Interviewer: Which surface of the target does this binder cover?

Designer: The target is the bacterial ribosomal RNA large subunit methyltransferase E, an enzyme that methylates ribosomal RNA. The binder lies over a patch made of helix ends, one edge strand and a flexible loop. The patch is rich in lysine and arginine, with greasy side chains between them. Every effect we discuss rests on how a structure prediction model scores the interface; the structures are computed too, and nothing here is measured.

Interviewer: These are the two starting sequences.
Target: MNKGNSRYDRHDSYYRRAKKDGYVARSIYKLEEIDDALKLVKRGDCVLDLGCAPGSWLQYVVHKVGSDKGAVVGIDLLEVALAFGKHVKIIQGDAFEIDPHELRPSHASEDATGPYFDVVLSDMAPNTTGIKSVDQDRSLALCEHALYLAVKMLKPGGNFCVKILEGGGIQNYVKIARNAFDTVKIKRPKGTRVGSMETYVVGLNLKPGIDPDTLW
Starting binder: MDPYEDYDVMVLVDDDFYDVESPADVDEVEVPADAEIATVYVNDKAGKEQASGSFDLDDPDDIVFDAAEGADEDALREFTEEIAERLYEMKAAN

The two are predicted to dock like this:
């Protein structure tokens, strides 16, 4: 089916162009705002992007970390049609079932073990049901898995940012995150409207010696 | 009938959150003059969501309120509205 890269490349270009004019561009601005305020990502960082498709957060962090010393690993169930340099590794797979060793960045040796990352980002969202409480519960479950993976894969001092569908579960989520990170913030990007559930929880400076299996 | 005794309450003003255990704690919430949105979360003591209310700090009468199945919806709506009015007054006093 996919005989040559030219058919794939034409679909990629069209698909990216259609996505870029609105939705993808807005998502990049939300991450940029949070990063400007809280200094999540710096040049030379190694970044893990959970739920990286269609690639707006990837585009931001790839530029931010640079190719000299920086590295990015992205994982999503969906395909990312964008192409990036050698310092970027994109995996089509399930972040919560993949062998953590497969998440190692492209510049790491085959024998390298974690933790690999300075920053873990998650923009994962559930398939919506339209039932608010169900969608919030599904989002919370994704966020709990993302926090578990972040604590496992982050170097001490590393940062975490997760998109969450805001609900009462955020109160306990923040309490748990405070056990792992020195500072926890809730960020609502500028222009957020009343009734919007999309919010971000940010954990700054992972404490040393945190066992992810004891967080809950 | 004291919601602070029956529930865990968190107030979120833009980026800042506060655990509140009394009306006096609500008075200690910081509401900057440029604050835009607040949310009140009400959970039972086991941590299960009972209700939430989100509102524009310049228009606290238009609360987006949600209650969990089986929650005391009328009482929690009234409780949330009282906090919203207080936060509005605190912003307006700046």
How does the binder sit at the outset?

Designer: In the model, the binder's Phe17 rests on the target's Val174, Arg178 and Ile186, and its Met10 lies on Gln171. Asp15 pairs with Lys187, and Asp66 with Lys132. Tyr41 covers the stretch from Glu166 to Ile170, while Ile37 meets the loop at Thr192, Arg193 and Val194.

Interviewer: Start with that loop. Does changing Ile37 to Arg, together with Ala92 to Glu, hurt the binder's binding?

Designer: No, it is predicted to help, so both changes are carried forward. Ile37 packs on Thr192, Arg193 and Val194 of the target; Arg37 instead hydrogen-bonds through its side chain to the backbone of Thr192. Perhaps a polar-ended side chain suits this polar loop better. Residue 92, on a helix, touches nothing before or after, and the two changes aren't separated.

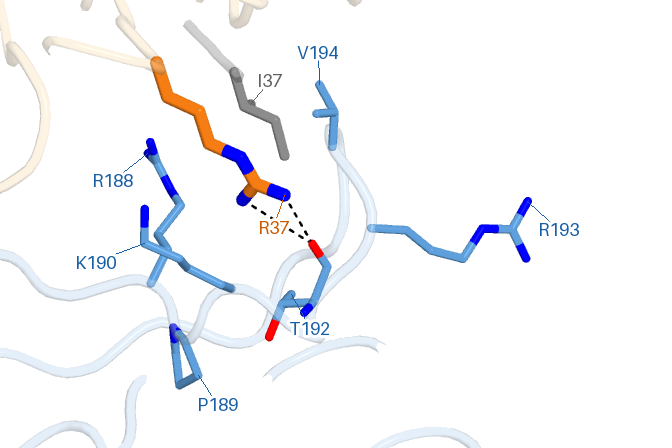
Close-up of Ile37 to Arg, with the old side chain gray, the new one orange and the target's Arg188, Thr192, Arg193 and Val194 in blue. The close-ups each come from a single predicted structure, whose polar contacts are dashed; the description keeps to bonds found in a majority of the models.

Interviewer: Does Phe17 to Ile with Arg37 to Tyr reduce the binder's affinity for the target?

Designer: No, the prediction leaves it about as it is, and the running best stays. Ile17 keeps Phe17's contacts with Val174, Arg178, Val184 and Ile186 and adds Lys185, probably because it is still greasy. Tyr37 loses the bond to Thr192 and only grazes Arg188.

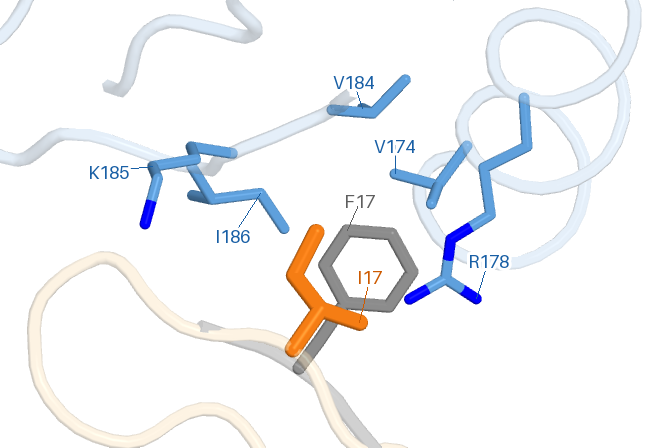
Close-up of Phe17 to Ile beside the target's Val174, Arg178, Val184, Lys185 and Ile186.

Interviewer: May I ask whether the mutant with Thr39 to Ala and Tyr41 to Asn binds more or less avidly than the running best?

Designer: Far less avidly, by prediction. Both residues sit on the binder's third strand. Thr39 hydrogen-bonds to the target's Arg188, and Tyr41 bonds to Glu166 and packs on it and Ile170. With both changed, the model can't place the binder with confidence. Asparagine has no aromatic ring to cover that patch, which may matter, but the changes can't be told apart.

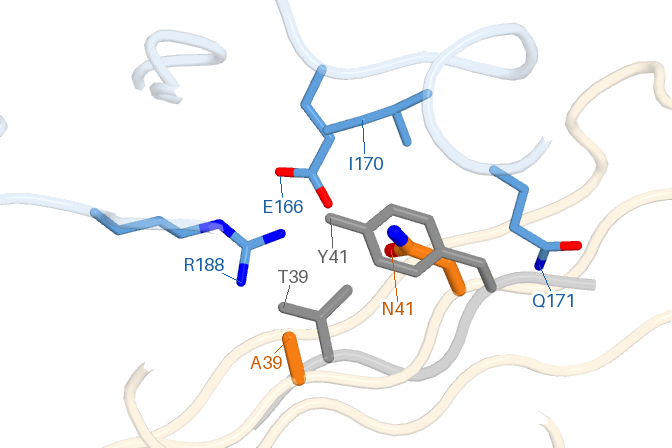
Close-up of Thr39 to Ala and Tyr41 to Asn near the target's Glu166, Ile170, Gln171 and Arg188.

Interviewer: Does Met10 to Pro with Tyr41 to Ser hurt binding?

Designer: Yes, the predicted loss is large. Met10 packs on Gln171 and Val174, and Tyr41 makes the contacts I just described. Again no trustworthy placement comes out, so there are no new contacts to compare. Serine is probably too small to stand in for tyrosine, though proline may be equally to blame.

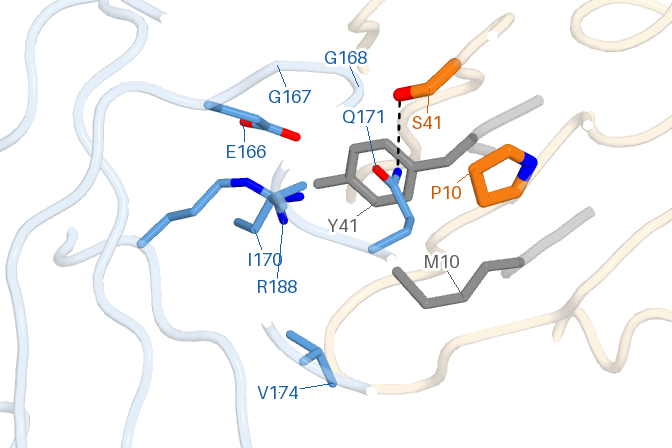
Close-up of Met10 to Pro and Tyr41 to Ser, with the target's Glu166, Gly168, Ile170, Gln171 and Val174 among the residues drawn.

Interviewer: Does replacing two acids, Asp8 to Gly and Asp15 to Gly, reduce affinity?

Designer: Yes, the model expects it to drop, though less steeply than in the last two mutants. Asp15 forms a salt bridge with Lys187, packs on Lys185 and shares a backbone-to-backbone hydrogen bond with Ile186. Asp8 hardly meets Gln171 and Lys175. The mutant has no reliable pose. Glycine brings no negative charge to these lysines, a likely part of the loss.

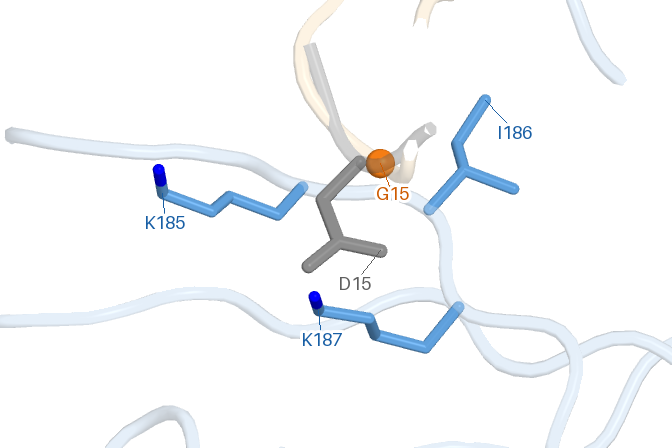
Close-up of Asp15 to Gly at the target's Lys185, Ile186 and Lys187.

Interviewer: Does the mutant with Val9 to Ile and Ser54 to Asp bind more or less avidly than the running best?

Designer: Much more avidly, by prediction, and it becomes the running best. Ser54 only brushes Arg188 and Val194. Asp54 packs on Val194, and its side chain hydrogen-bonds to the backbone of Gly195. An acid may also suit a loop flanked by arginines. Residue 9 lightly touches Gln171 either way. Nearby, Leu12 now reaches Arg188, and Asp14 bonds to it through its backbone. The pair came together, so the credit is shared for now.

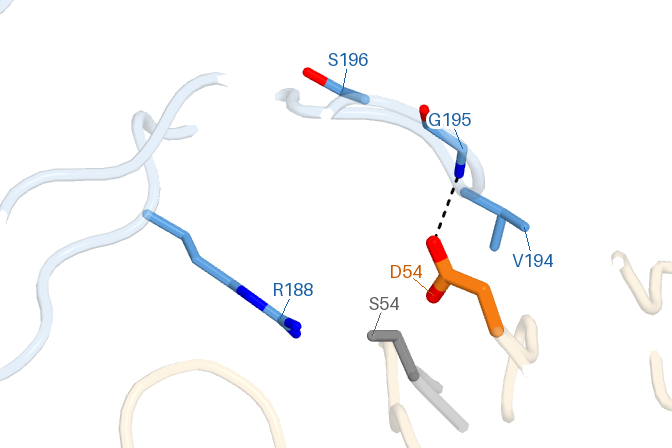
Close-up of Ser54 to Asp near the target's Arg188, Val194, Gly195 and Ser196.

Interviewer: Then does putting serine back, Asp54 to Ser, along with Asp62 to His, hurt binding?

Designer: Yes, badly, according to the model. Ser54 falls back to slight contact with Val194 and Gly195, and the hydrogen bond to Gly195's backbone goes. Asp62 hardly reaches Val194, and His62 doesn't touch the target at all. The shorter, uncharged serine is a plausible cause, but His62 clouds the test.

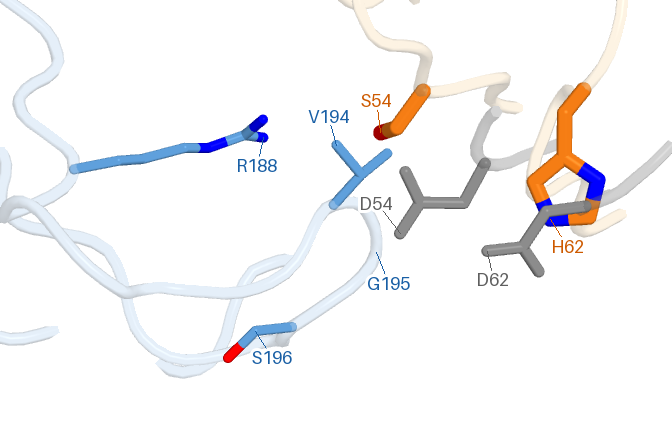
Close-up of Asp54 to Ser and Asp62 to His by the target's Arg188, Val194, Gly195 and Ser196.

Interviewer: Does Asp14 to Asn with Asp54 to Gly reduce affinity?

Designer: Yes, the predicted reduction is large. Gly54 has no side chain to reach Gly195's backbone and scarcely meets Val194. At position 14, the backbone bond to Arg188 disappears, leaving Asn14 lightly against Ile186. Asp16 gains a salt bridge with Lys185, but that doesn't make up the difference.

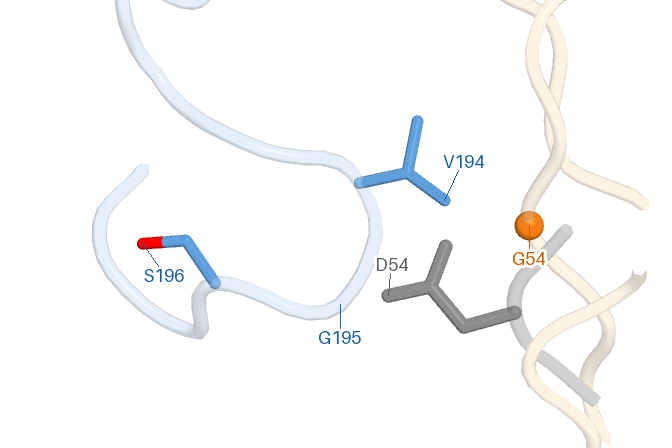
Close-up of Asp54 to Gly facing the target's Val194, Gly195 and Ser196.

Interviewer: And the mutant with Met10 to Lys and Phe17 to Met: more or less avid than the running best?

Designer: Much less avid, the model says. Lys10 stays on Gln171 but loses Ile170. Met17 gives up Val174, Arg178 and Ile186 and settles on Gln171. New polar contacts appear elsewhere, such as the binder's Lys48 with the target's Asp137, without rescuing the score. Lysine may be unwelcome because it adds positive charge to an already positive surface.

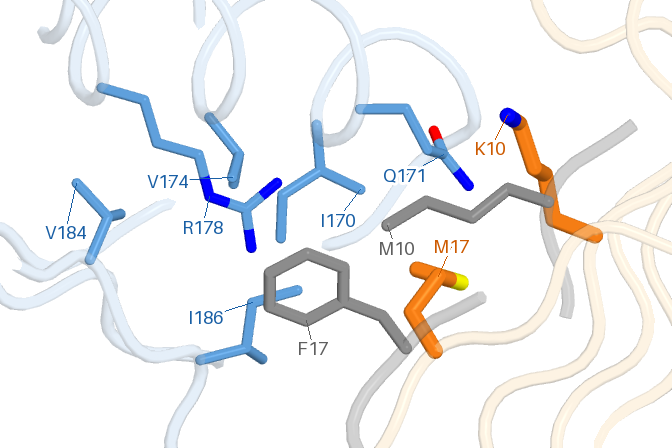
Close-up of Met10 to Lys and Phe17 to Met over the target's Ile170, Gln171, Val174, Arg178 and Ile186.

Interviewer: Does Arg37 to Leu with Phe55 to Ile hurt binding?

Designer: Yes, a large loss is predicted. In the running best, Arg37 packs on Arg188, Arg193 and Val194, and its side chain bonds to the backbone of Ser196, even with the like charge of Arg188 close by. Leu37 still packs on the loop but can't form that hydrogen bond, which probably counts against it. Residue 55 only skims Val194 in both versions.

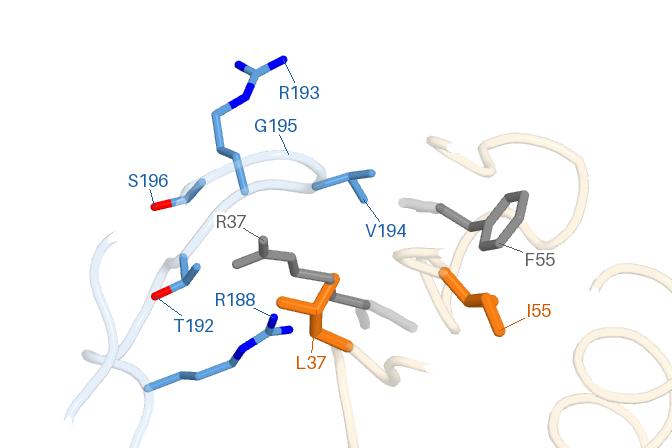
Close-up of Arg37 to Leu and Phe55 to Ile near the target's Arg188, Thr192, Arg193, Val194 and Ser196.

Interviewer: Does Asp15 to Tyr with Glu49 to Tyr reduce affinity?

Designer: Yes, sharply, in the prediction. Asp15 has a salt bridge with Lys187 and a side-chain bond to the backbone of Arg188. Tyr15 packs on Lys185 and Lys187 but has no negative charge to offer them, a likely cost. Tyr49 still rests on Gly168, yet Glu49's bond to that residue's backbone is gone. The whole binder also shifts, so blame is hard to assign.

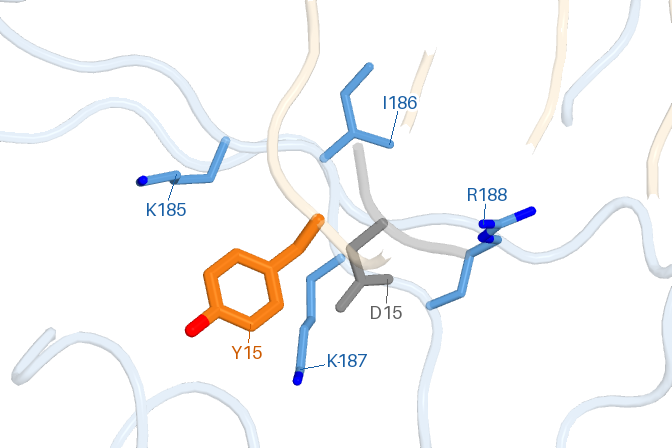
Close-up of Asp15 to Tyr among the target's Lys185, Ile186, Lys187 and Arg188.

Interviewer: Is the mutant with Asp14 to Glu and Asp56 to Gln more or less avid?

Designer: Far less avid, by prediction. Glu14 keeps the charge, but the backbone bond to Arg188 is lost and the residue just grazes Ile186. The extra length may be what disturbs it. Gln56 actually packs on Val194, where Asp56 hardly touches it, so more contact there doesn't bring a better result.

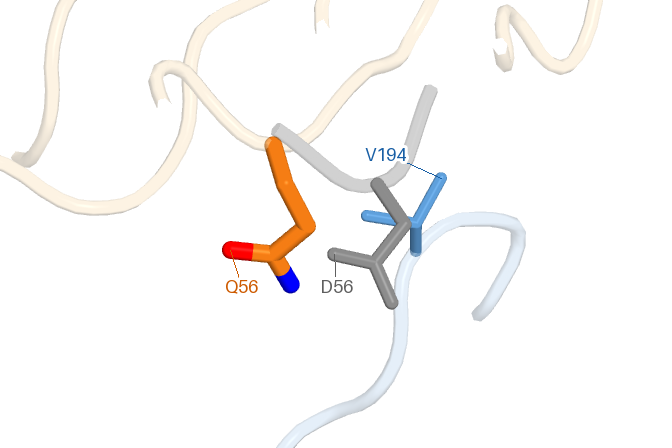
Close-up of Asp56 to Gln beside the target's Val194.

Interviewer: Does changing Leu57 to Ala and Thr80 to Val hurt binding?

Designer: No, it is predicted to help, and this mutant becomes the running best. Residue 57 is in a loop and residue 80 on a helix, and neither touches the target before or after. The contacts offer no explanation, and the two changes aren't tested apart.

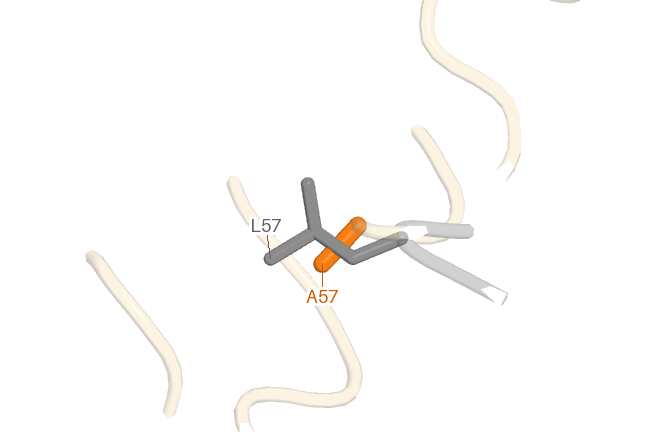
Close-up of Leu57 to Ala, which has no target residue close enough to be drawn.

Interviewer: Does Leu12 to Glu with Glu49 to His reduce affinity?

Designer: Yes, the modelled drop is large. Glu12 gains a salt bridge with Arg188 and still packs on Ile186, where Leu12 packs on both. A charged side chain against greasy Ile186 may cost more than the new pairing returns. His49 stays on Gly168 but loses the bond to its backbone, so position 49 may share the blame.

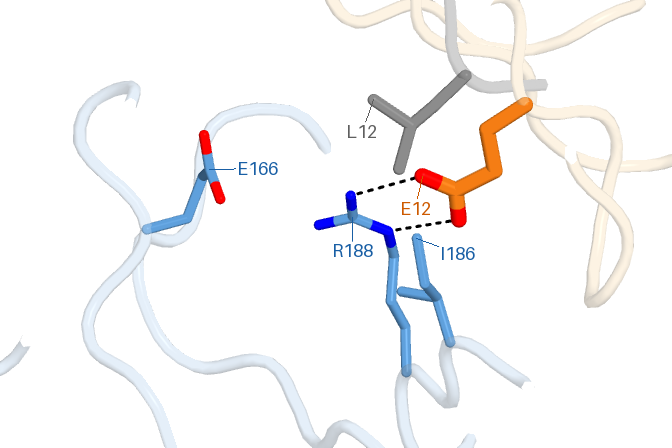
Close-up of Leu12 to Glu near the target's Glu166, Ile186 and Arg188.

Interviewer: Would the mutant with Asp15 to Gln and Asp54 to Ser bind more or less avidly?

Designer: Much less avidly, the model predicts. Gln15 is neutral, so the salt bridge with Lys187 goes; it packs on Lys185 instead. Ser54 again loses the bond to Gly195's backbone. Asp16 and Asp19 pick up salt bridges with Lys185 and Arg178, but the score still falls.

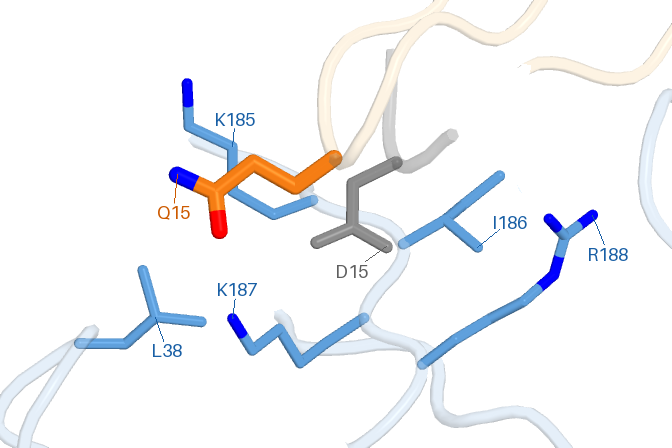
Close-up of Asp15 to Gln by the target's Lys185, Ile186, Lys187 and Arg188.

Interviewer: Does Tyr41 to Pro with Asp56 to Ser hurt binding?

Designer: Yes, severely, in the prediction. Tyr41 bonds to Glu166 and packs on it, Gly167 and Gly168. The model finds no dependable position for the mutant. Proline lacks tyrosine's aromatic ring, a probable factor, while Asp56 makes only faint contact with Val194 to begin with.

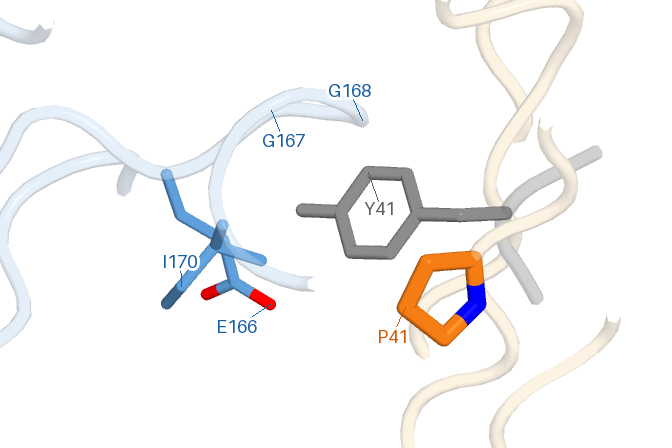
Close-up of Tyr41 to Pro at the target's Glu166, Gly167, Gly168 and Ile170.

Interviewer: Does Asp15 to Ser with Phe17 to Thr reduce affinity?

Designer: Yes, by a wide margin in the model. Ser15 loses the charge pairing with Lys187. Thr17 hydrogen-bonds to Arg178 but packs only on Ile186, where Phe17 also covers Val174, Arg178 and Lys185. Threonine is probably too small and polar for that greasy spot, though either change could carry the loss.

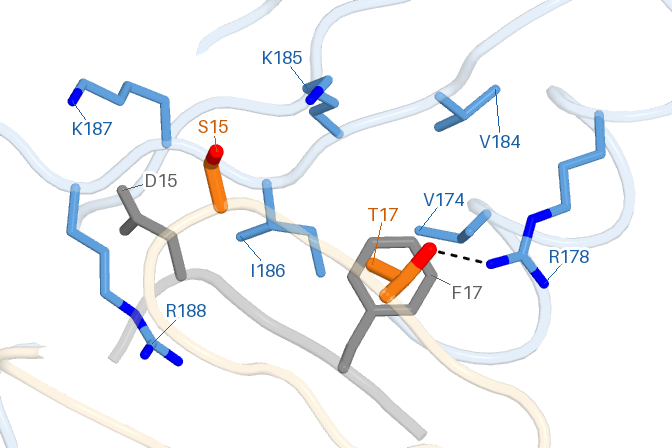
Close-up of Asp15 to Ser and Phe17 to Thr against the target's Val174, Arg178, Ile186, Lys187 and neighboring residues.

Interviewer: So which design stands as the overall best?

Designer: The one completed by Leu57 to Ala and Thr80 to Val. It also carries Ile37 to Arg, Ala92 to Glu, Val9 to Ile and Ser54 to Asp, and it is predicted to be far better than the start.
Best binder: MDPYEDYDIMVLVDDDFYDVESPADVDEVEVPADAERATVYVNDKAGKEQASGDFDADDPDDIVFDAAEGADEDALREFVEEIAERLYEMKEAN

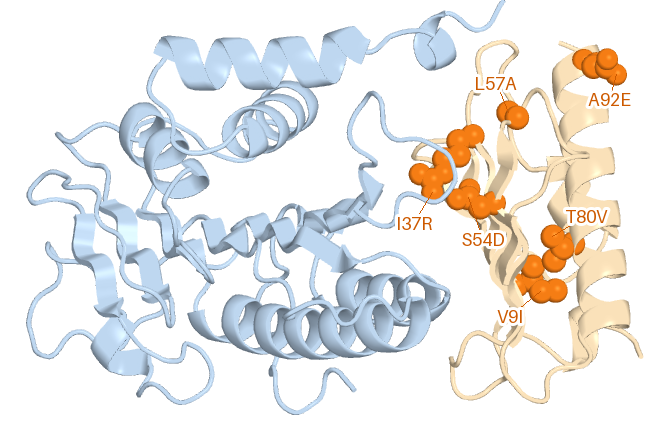
The whole complex, with the target pale blue, the binder pale orange and the side chains that differ from the start shown as orange spheres.

Interviewer: What does this target want from a binder?

Designer: The predictions favor acids opposite its positive charges. Asp15 faces Lys187, and glycine, tyrosine, glutamine and serine there all come out worse, each alongside another change. Asp54 suits the loop at Val194 and Gly195; serine and glycine do poorly, again in pairs. Asp14 looks sensitive too, since neither asparagine nor glutamate keeps its backbone bond to Arg188.

Greasy side chains seem right at positions 10, 12 and 17, over Ile170, Gln171, Val174 and Ile186. Position 17 tolerates isoleucine in one pairing, but mutants with methionine or threonine there fall. Position 41 appears to need tyrosine's broad ring over Glu166 and the glycines beside it. At 37, arginine is favored, tyrosine passes in an earlier background, and leucine falls. Glu49 is worth keeping for its bond to Gly168's backbone.

What to avoid, then, is neutralizing the acids at 15 and 54, putting charge at 10 or 12, or shrinking Tyr41. Nearly all of this comes from paired changes, so hold each lesson loosely. And the gain that arrives with residues 57 and 80 is a reminder that contacts don't explain everything.